# Designing a nanobody against a DUF3168 domain-containing protein

The target, a DUF3168 domain-containing protein: MINVKDQVYGAIQGITENVSDTYPKEWAVLPAIQYTEEDNSVVEWVDNKESKAHLLYKFDIWNNASTSEAALKVDAAISALGLKRIACGDVPDPSGLKHKVMRYEGIIDVDTERVYNNY

The starting nanobody, numbered sequentially rather than by an antibody scheme: EVQLVESGGGVVQPGGSLRLSCAASGFTIKDFILYWYRQAAGIERELIARIFFGGYTSYVDSVKGRFTISRDNSENTMYLQMNSLRAEDTGLYYCAALDVFTASGKREKYWGQGTLVTVSS

Here is the predicted structure of the unmutated complex.
């Protein structure tokens, strides 16, 4: 199984002060960004080993004002890794904050770390 | 007016070092993903190094361990430290910056004019 989480964090760290792979514990530092790996599964098997994997990453962005600036930076960074945006939308949030959800998908070659998508 | 200006290219012997600079004007590099590309004669322009908003870097395999991209947001300048240079590193080196806040709403990449690096004995 290939570990892409460190690359995802590296790409989006510095967009805001509050970037984590866990749900934010408090809203004192906004915007807040959570990244989540929703899938990392085998899609191609060659020579009795994993050759390619499907990746699905979710990003949650919270802010007391617009989420658009953070969302545009997330999009630029994650697209630069080769992952394709397959969903982006505002959602209601129990905190009352503005909340945007973005999802990215791709097929990664486990040996070369090159990302393919089906566009 | 948005500009990127490379400098620091020149002639160097194999095994030598050069440091390229990319000075930006008309925008603040802090909010940009930054890149170095190179182009050898007869070859398409190749991405060789990339630096993200928070300083995370990635490199093409042929330069990994020899080249280091860095940024200095206070000087509005990006750098490429090139060590252990080889003849195959000869080419025109371009800096680029990815703008995500354009008036058109589309991402645009800004390019410098290039600086020539020649590695020869």

All structures and binding effects here are computed predictions, not laboratory measurements.

## The CDR2 and CDR3 loops

Trial 1. Swapping the binder's phenylalanine 53 to tyrosine would impair recognition of the target. True or false?

Prediction: True, recognition would be greatly impaired. In CDR2, Phe53 rests against the target's Ile15, Lys73 and Ala77. Tyrosine adds only a hydroxyl, yet the variant has no reliable modelled position, so no new contacts explain the loss. The starting design remains the current lead.

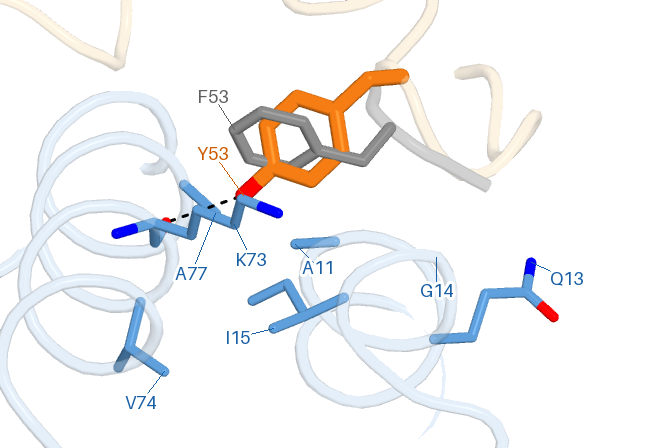
Phenylalanine 53 to tyrosine near Ile15, Lys73 and Ala77, with the old side chain gray, the new one orange and target residues blue. Throughout, dashed lines are the polar contacts of just the one model drawn; the discussion ignores those that don't recur across predictions.

Trial 2. Is the binder expected to keep, gain or lose binding with arginine 50 to phenylalanine?

Prediction: It is likely to lose binding. Arg50, in CDR2, hydrogen-bonds to the backbone of target Ala80. A phenyl ring cannot make that bond, and the variant's placement becomes uncertain. The missing bond need not be the cause, since the rigid ring may simply fit poorly. The swap is dropped.

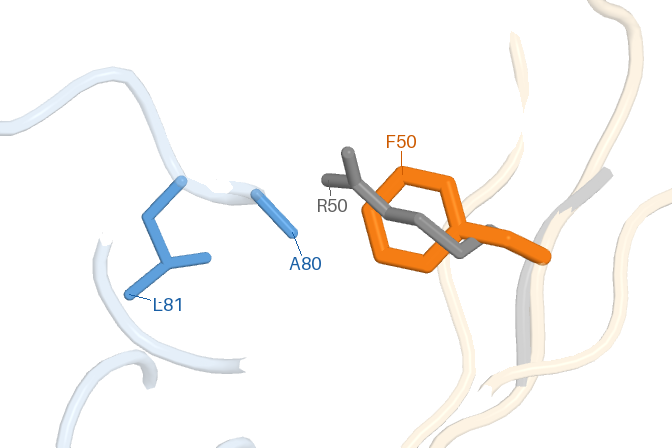
Arginine 50 to phenylalanine, overlaid on the earlier pose beside target Ala80 and Leu81.

Trial 3. After arginine 107 to lysine and lysine 109 to methionine, does the binder attach better than before?

Prediction: Yes, it attaches better. In CDR3, Arg107 forms a salt bridge with target Asp75, hydrogen-bonds to that residue's backbone and to Ser79, and touches Ala76. Lys107 keeps only the salt bridge and sits near the like charge of target Arg85, while binder Leu98 now reaches Ala76. Position 109 has no steady contact before or after. The contacts do not clearly explain the gain, and both swaps enter the current lead together.

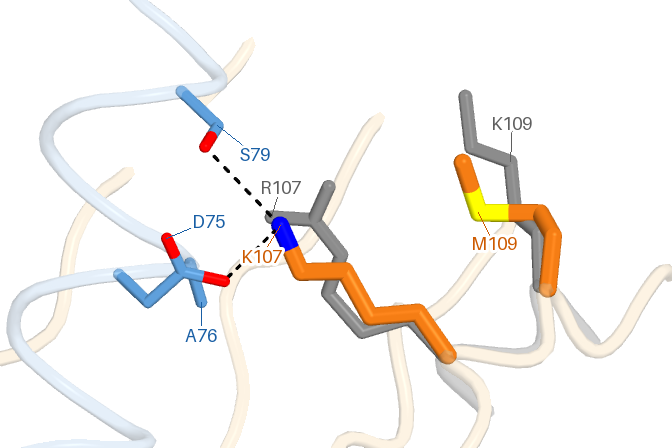
Arginine 107 to lysine and lysine 109 to methionine, with target Asp75, Ala76 and Ser79.

Trial 4. What affinity change is expected from phenylalanine 53 to tyrosine on this new background?

Prediction: An increase. The ring still lies against target Ile15 and Lys73, trades Ala77 for Gly14, and gains a hydrogen bond to the Lys73 backbone. Binder Lys107 also loses its close approach to Arg85. Both changes plausibly help, and Tyr53 joins the current lead. The contacts leave open why the swaps at 107 and 109 reverse the outcome of trial 1.

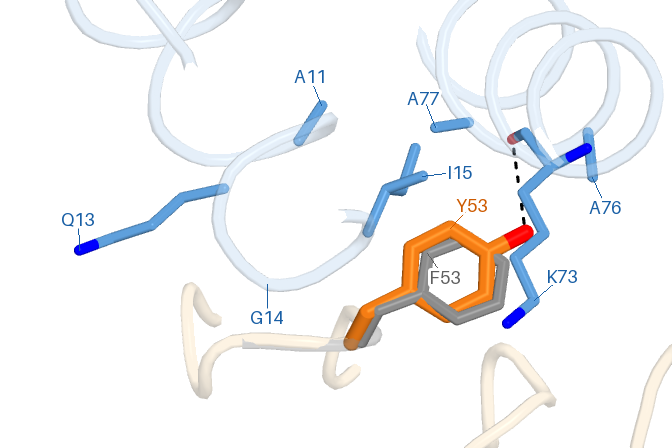
Phenylalanine 53 to tyrosine among target Gly14, Ile15, Lys73 and Ala77.

## CDR1 and the neighbouring loops

Trial 5. In the model, does swapping the binder's isoleucine 33 to arginine tighten or loosen the complex?

Prediction: It loosens the complex greatly. Ile33, in CDR1, covers Ala76 and Ala77 on a target helix, whereas the arginine variant finds no convincing fit. These small nonpolar residues probably accommodate a long, charged side chain poorly. Ile33 stays.

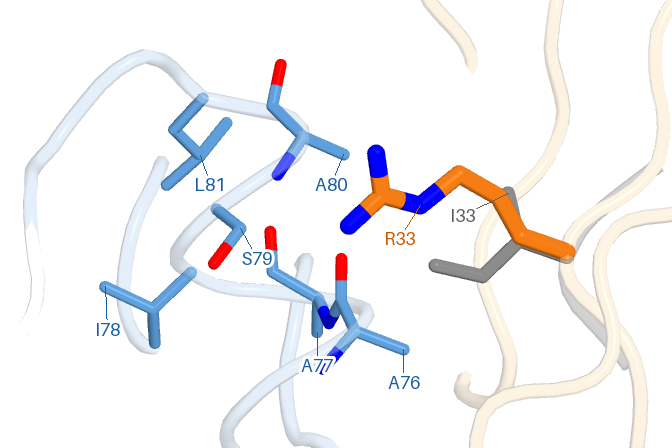
Isoleucine 33 to arginine, overlaid on the earlier pose near target Ala76, Ala77 and Ala80.

Trial 6. Swapping leucine 98 to histidine and valine 100 to tyrosine in CDR3 would impair recognition. True or false?

Prediction: True, and severely. Leu98 and Val100 make nonpolar contacts with target Ala76 and Leu72, respectively. The variant docks differently: His98 has no steady partner, while Tyr100 meets target Glu38, Asp39 and Leu56 and hydrogen-bonds to Asp39. These contacts apparently do not compensate for the old fit, and neither swap is kept.

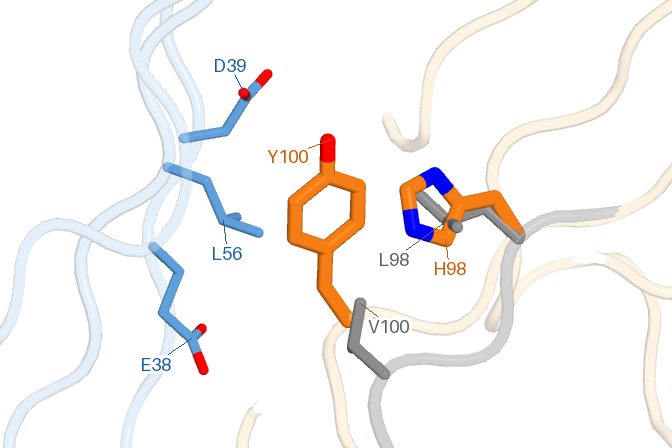
Valine 100 to tyrosine and leucine 98 to histidine, with the old binder overlaid on the new pose near target Glu38, Asp39 and Leu56.

Trial 7. With phenylalanine 52 to valine, tyrosine 53 to glutamate and tyrosine 56 to phenylalanine, should the binder keep, gain or lose binding?

Prediction: It is likely to lose a great deal. In the current lead, Phe52 covers target Ala11, Ala77 and Ala80, Tyr53 meets Gly14, Ile15 and Lys73, and Tyr56 lies on Gln7 and Gly10. The variant cannot be placed reliably and is dropped. Removing two CDR2 rings may cost too much packing, though no swap is isolated here.

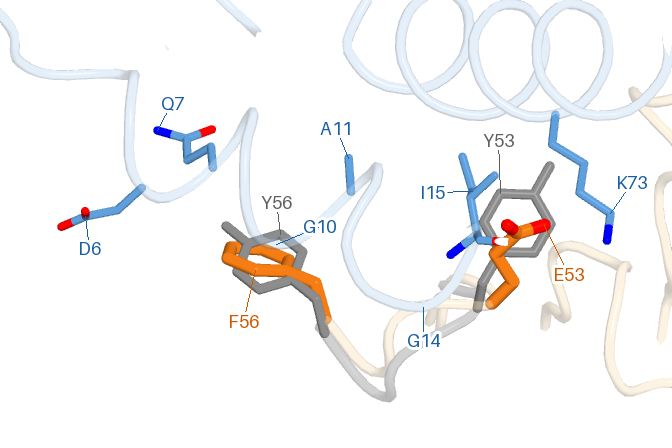
Tyrosine 53 to glutamate and tyrosine 56 to phenylalanine, overlaid on the earlier pose near target Gln7, Gly10, Ile15 and Lys73.

## The middle of CDR3

Trial 8. After phenylalanine 101 to tryptophan, does the binder attach better than before?

Prediction: No, it attaches less well. Phe101 touches target Glu69, Leu72 and Lys73. Tryptophan retains the charged neighbours but loses nonpolar Leu72, suggesting that the larger ring sits less snugly. It is not carried forward.

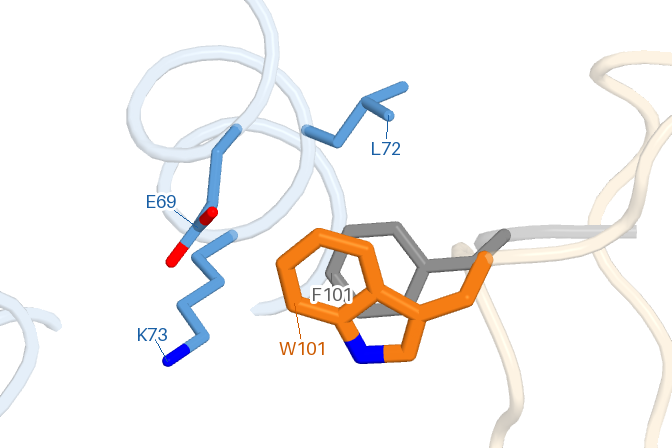
Phenylalanine 101 to tryptophan beside target Glu69, Leu72 and Lys73.

Trial 9. What affinity change is expected from swapping the binder's alanine 103 to proline?

Prediction: None to speak of. Neither residue makes lasting contact with the target, and the loop seems to tolerate proline's restricted backbone. The current lead keeps alanine.

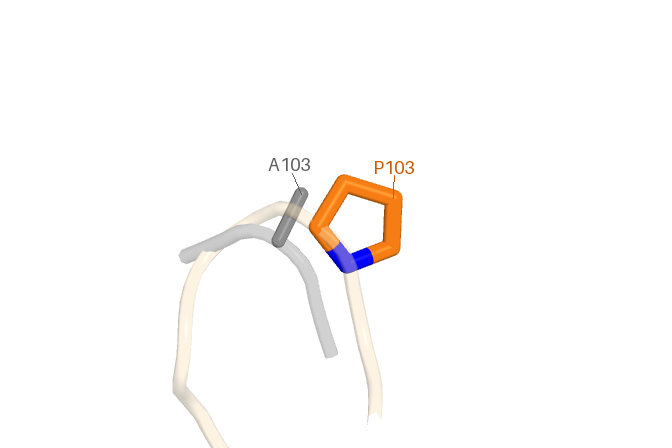
Alanine 103 to proline, with no target residue close enough to draw.

## Side chains facing the target's helices

Trial 10. Do phenylalanine 52 to leucine and tyrosine 56 to threonine in CDR2 tighten or loosen the modelled complex?

Prediction: They loosen it greatly. Phe52 spans target Ala11, Ala77 and Ala80, and Tyr56 covers Gln7 and Gly10. With smaller side chains, no dependable arrangement emerges, perhaps because alanine and glycine expose surfaces best covered by broad rings. Both rings stay.

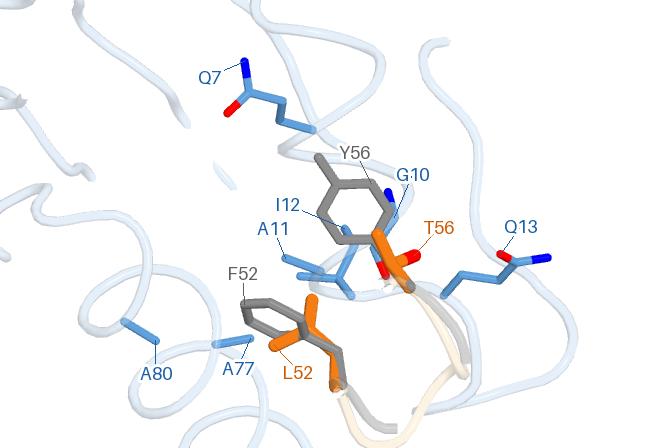
Phenylalanine 52 to leucine and tyrosine 56 to threonine, overlaid on the earlier pose near target Gln7, Gly10, Ala11 and Ala77.

Trial 11. Swapping the binder's isoleucine 33 to leucine, phenylalanine 52 to valine and lysine 107 to asparagine would impair recognition. True or false?

Prediction: True, recognition would suffer greatly. The first two swaps reshape the packing over the target's alanines, and neutral asparagine cannot preserve the salt bridge to Asp75. Any of these could contribute. The variant has no trustworthy placement and is set aside.

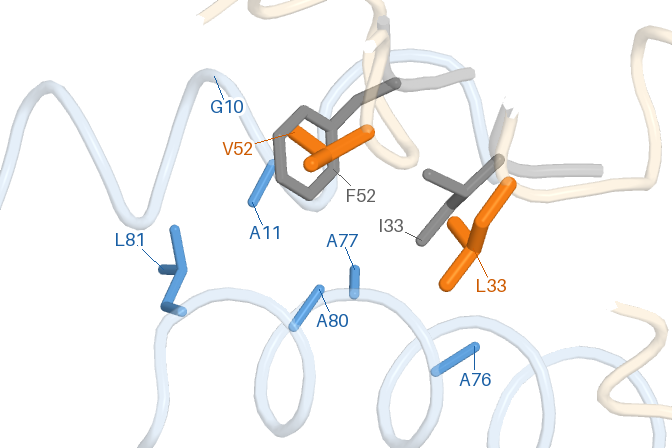
Phenylalanine 52 to valine and isoleucine 33 to leucine, overlaid on the earlier pose near target Ala11, Ala76, Ala77 and Ala80.

Trial 12. Is the binder expected to keep, gain or lose binding with isoleucine 33 to valine and leucine 98 to lysine?

Prediction: A large loss is likely. Both original residues touch target Ala76, and Ile33 also reaches Ala77. Shortening one and charging the other may spoil this nonpolar contact, although the new complex is too uncertain to show how. The current lead stands.

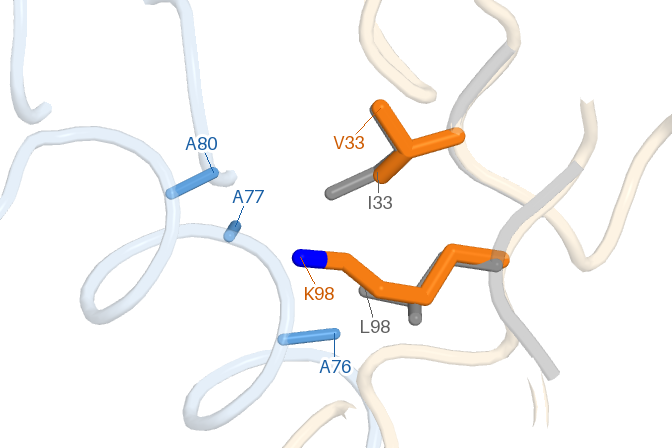
Isoleucine 33 to valine and leucine 98 to lysine, overlaid on the earlier pose near target Ala76, Ala77 and Ala80.

Trial 13. After phenylalanine 52 to valine alone, does the binder attach better than before?

Prediction: No, it attaches far less well. Without the ring across target Ala11, Ala77 and Ala80, the binder has no clear position. Valine is hydrophobic but probably too short, and it is rejected. This swap could suffice to explain trials 7 and 11, though their other swaps may also do harm.

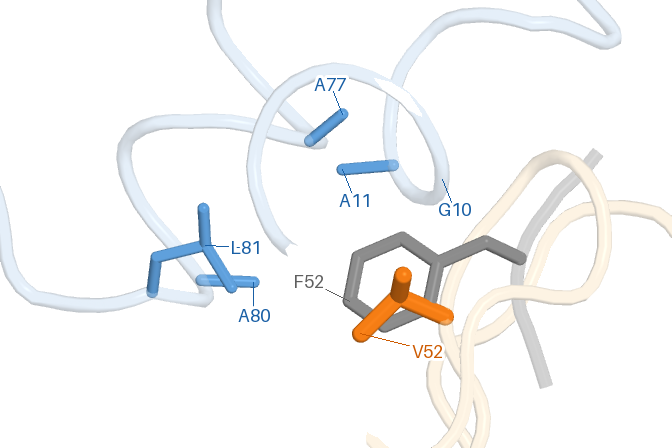
Phenylalanine 52 to valine beside target Ala11, Ala77 and Ala80.

Trial 14. What affinity change is expected from swapping the binder's phenylalanine 52 to methionine?

Prediction: A large decrease. Methionine is longer than valine, yet it too gives no credible fit over the alanines that Phe52 covers. The ring's flat, rigid shape seems to matter beyond its hydrophobicity. Phe52 stays.

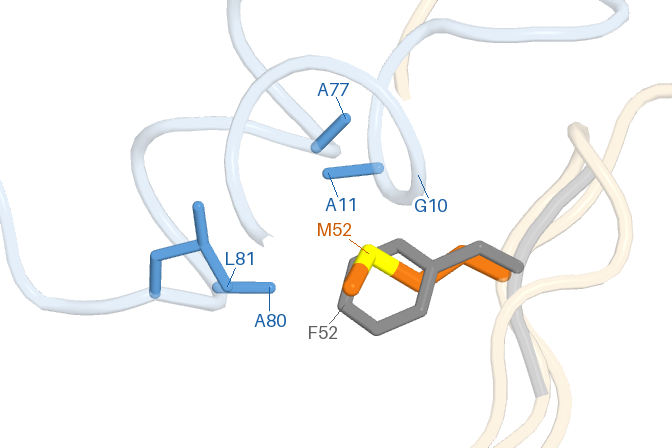
Phenylalanine 52 to methionine, overlaid on the earlier pose near target Ala11, Ala77 and Ala80.

Trial 15. Does tyrosine 56 to glutamine in CDR2 tighten or loosen the modelled complex?

Prediction: It loosens the complex greatly. Tyr56 lies against target Gln7 and Gly10, while the variant's contacts cannot be assigned with confidence. Glycine lets a ring approach the helix backbone closely, and flexible, polar glutamine is probably a poor substitute. Tyr56 stays.

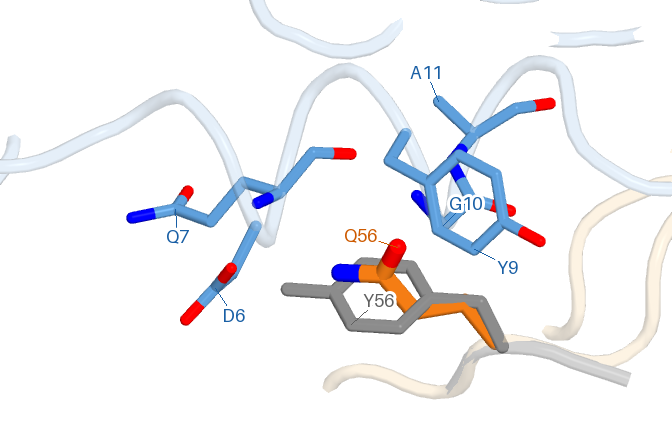
Tyrosine 56 to glutamine, overlaid on the earlier pose near target Gln7 and Gly10.

Trial 16. Swapping the binder's aspartate 31 to alanine, isoleucine 33 to phenylalanine and lysine 107 to glutamate would impair recognition. True or false?

Prediction: True, by a wide margin. Asp31, in CDR1, forms a salt bridge with target Lys73, although it also lies near negative Glu69. Alanine removes that charge, Phe33 may crowd target Ala76 and Ala77, and Glu107 could repel Asp75 where lysine attracts it. These effects cannot be separated, and no reliable complex emerges. The current lead is unchanged.

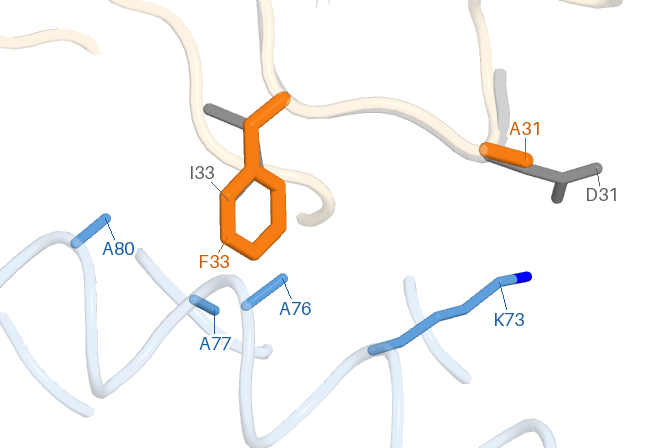
Isoleucine 33 to phenylalanine and aspartate 31 to alanine, overlaid on the earlier pose near target Lys73, Ala76 and Ala77.

Trial 17. With arginine 50 to isoleucine, phenylalanine 101 to leucine and glutamate 108 to lysine, should the binder keep, gain or lose binding?

Prediction: It is likely to gain binding. Ile50 only grazes target Ala80, giving up arginine's hydrogen bond. Leu101 keeps Glu69 and Leu72 but leaves Lys73, which binder Val100 now touches. Position 108, in CDR3, has no steady contact either way. Framework Asp61 gains a salt bridge to target Arg114, while Lys73 loses its packing and salt bridge with binder Asp31 and its hydrogen bond with Tyr53. The new contacts may outweigh those lost, but no single swap can be credited. All three are kept.

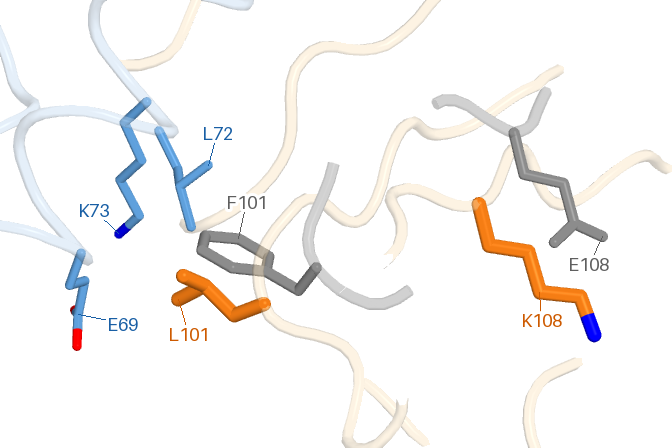
Phenylalanine 101 to leucine and glutamate 108 to lysine, with target Glu69, Leu72 and Lys73.

## The interface as a whole

The best design overall combines the swaps of trials 3, 4 and 17: EVQLVESGGGVVQPGGSLRLSCAASGFTIKDFILYWYRQAAGIERELIAIIFYGGYTSYVDSVKGRFTISRDNSENTMYLQMNSLRAEDTGLYYCAALDVLTASGKKKMYWGQGTLVTVSS

It carries Ile50, Tyr53, Leu101, Lys107, Lys108 and Met109. It is predicted to bind far better than the start, with moderate confidence in the modelled interface.

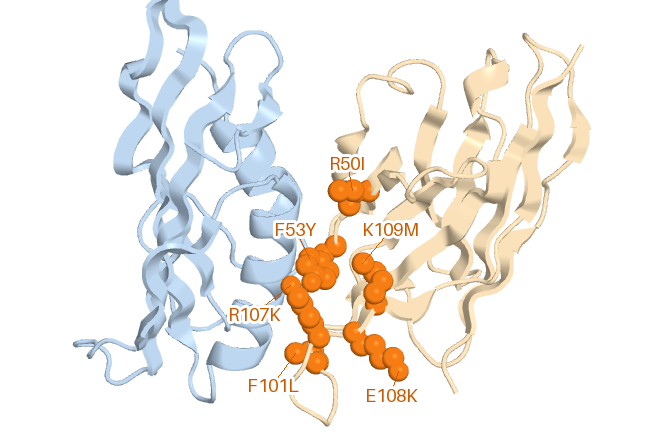
The final complex, with the target pale blue, the binder pale orange and side chains that differ from the start as orange spheres.

What does this target want from a binder?

The predictions favor close, largely nonpolar packing against its helices. CDR2 supplies rings: Phe52 over target Ala11, Ala77 and Ala80, Tyr56 over Gln7 and Gly10, and Tyr53 against Ile15 and Lys73, though tyrosine at 53 helps only after the swaps at 107 and 109. Aliphatic side chains supply further packing, with Ile33 on target Ala76 and Ala77, and Val100 and Leu101 around Leu72. A backbone hydrogen bond from binder Gly54 to Gln13 and a salt bridge from binder Asp61 to Arg114 complete the interface.

The predictions argue against non-aromatic replacements at binder positions 52 and 56, arginine at 33, phenylalanine at 50 and tryptophan at 101. Other changes at 33, polar residues at 98, tyrosine at 100 and loss of the positive charge at 107 also look unfavorable, but that evidence comes only from combined swaps.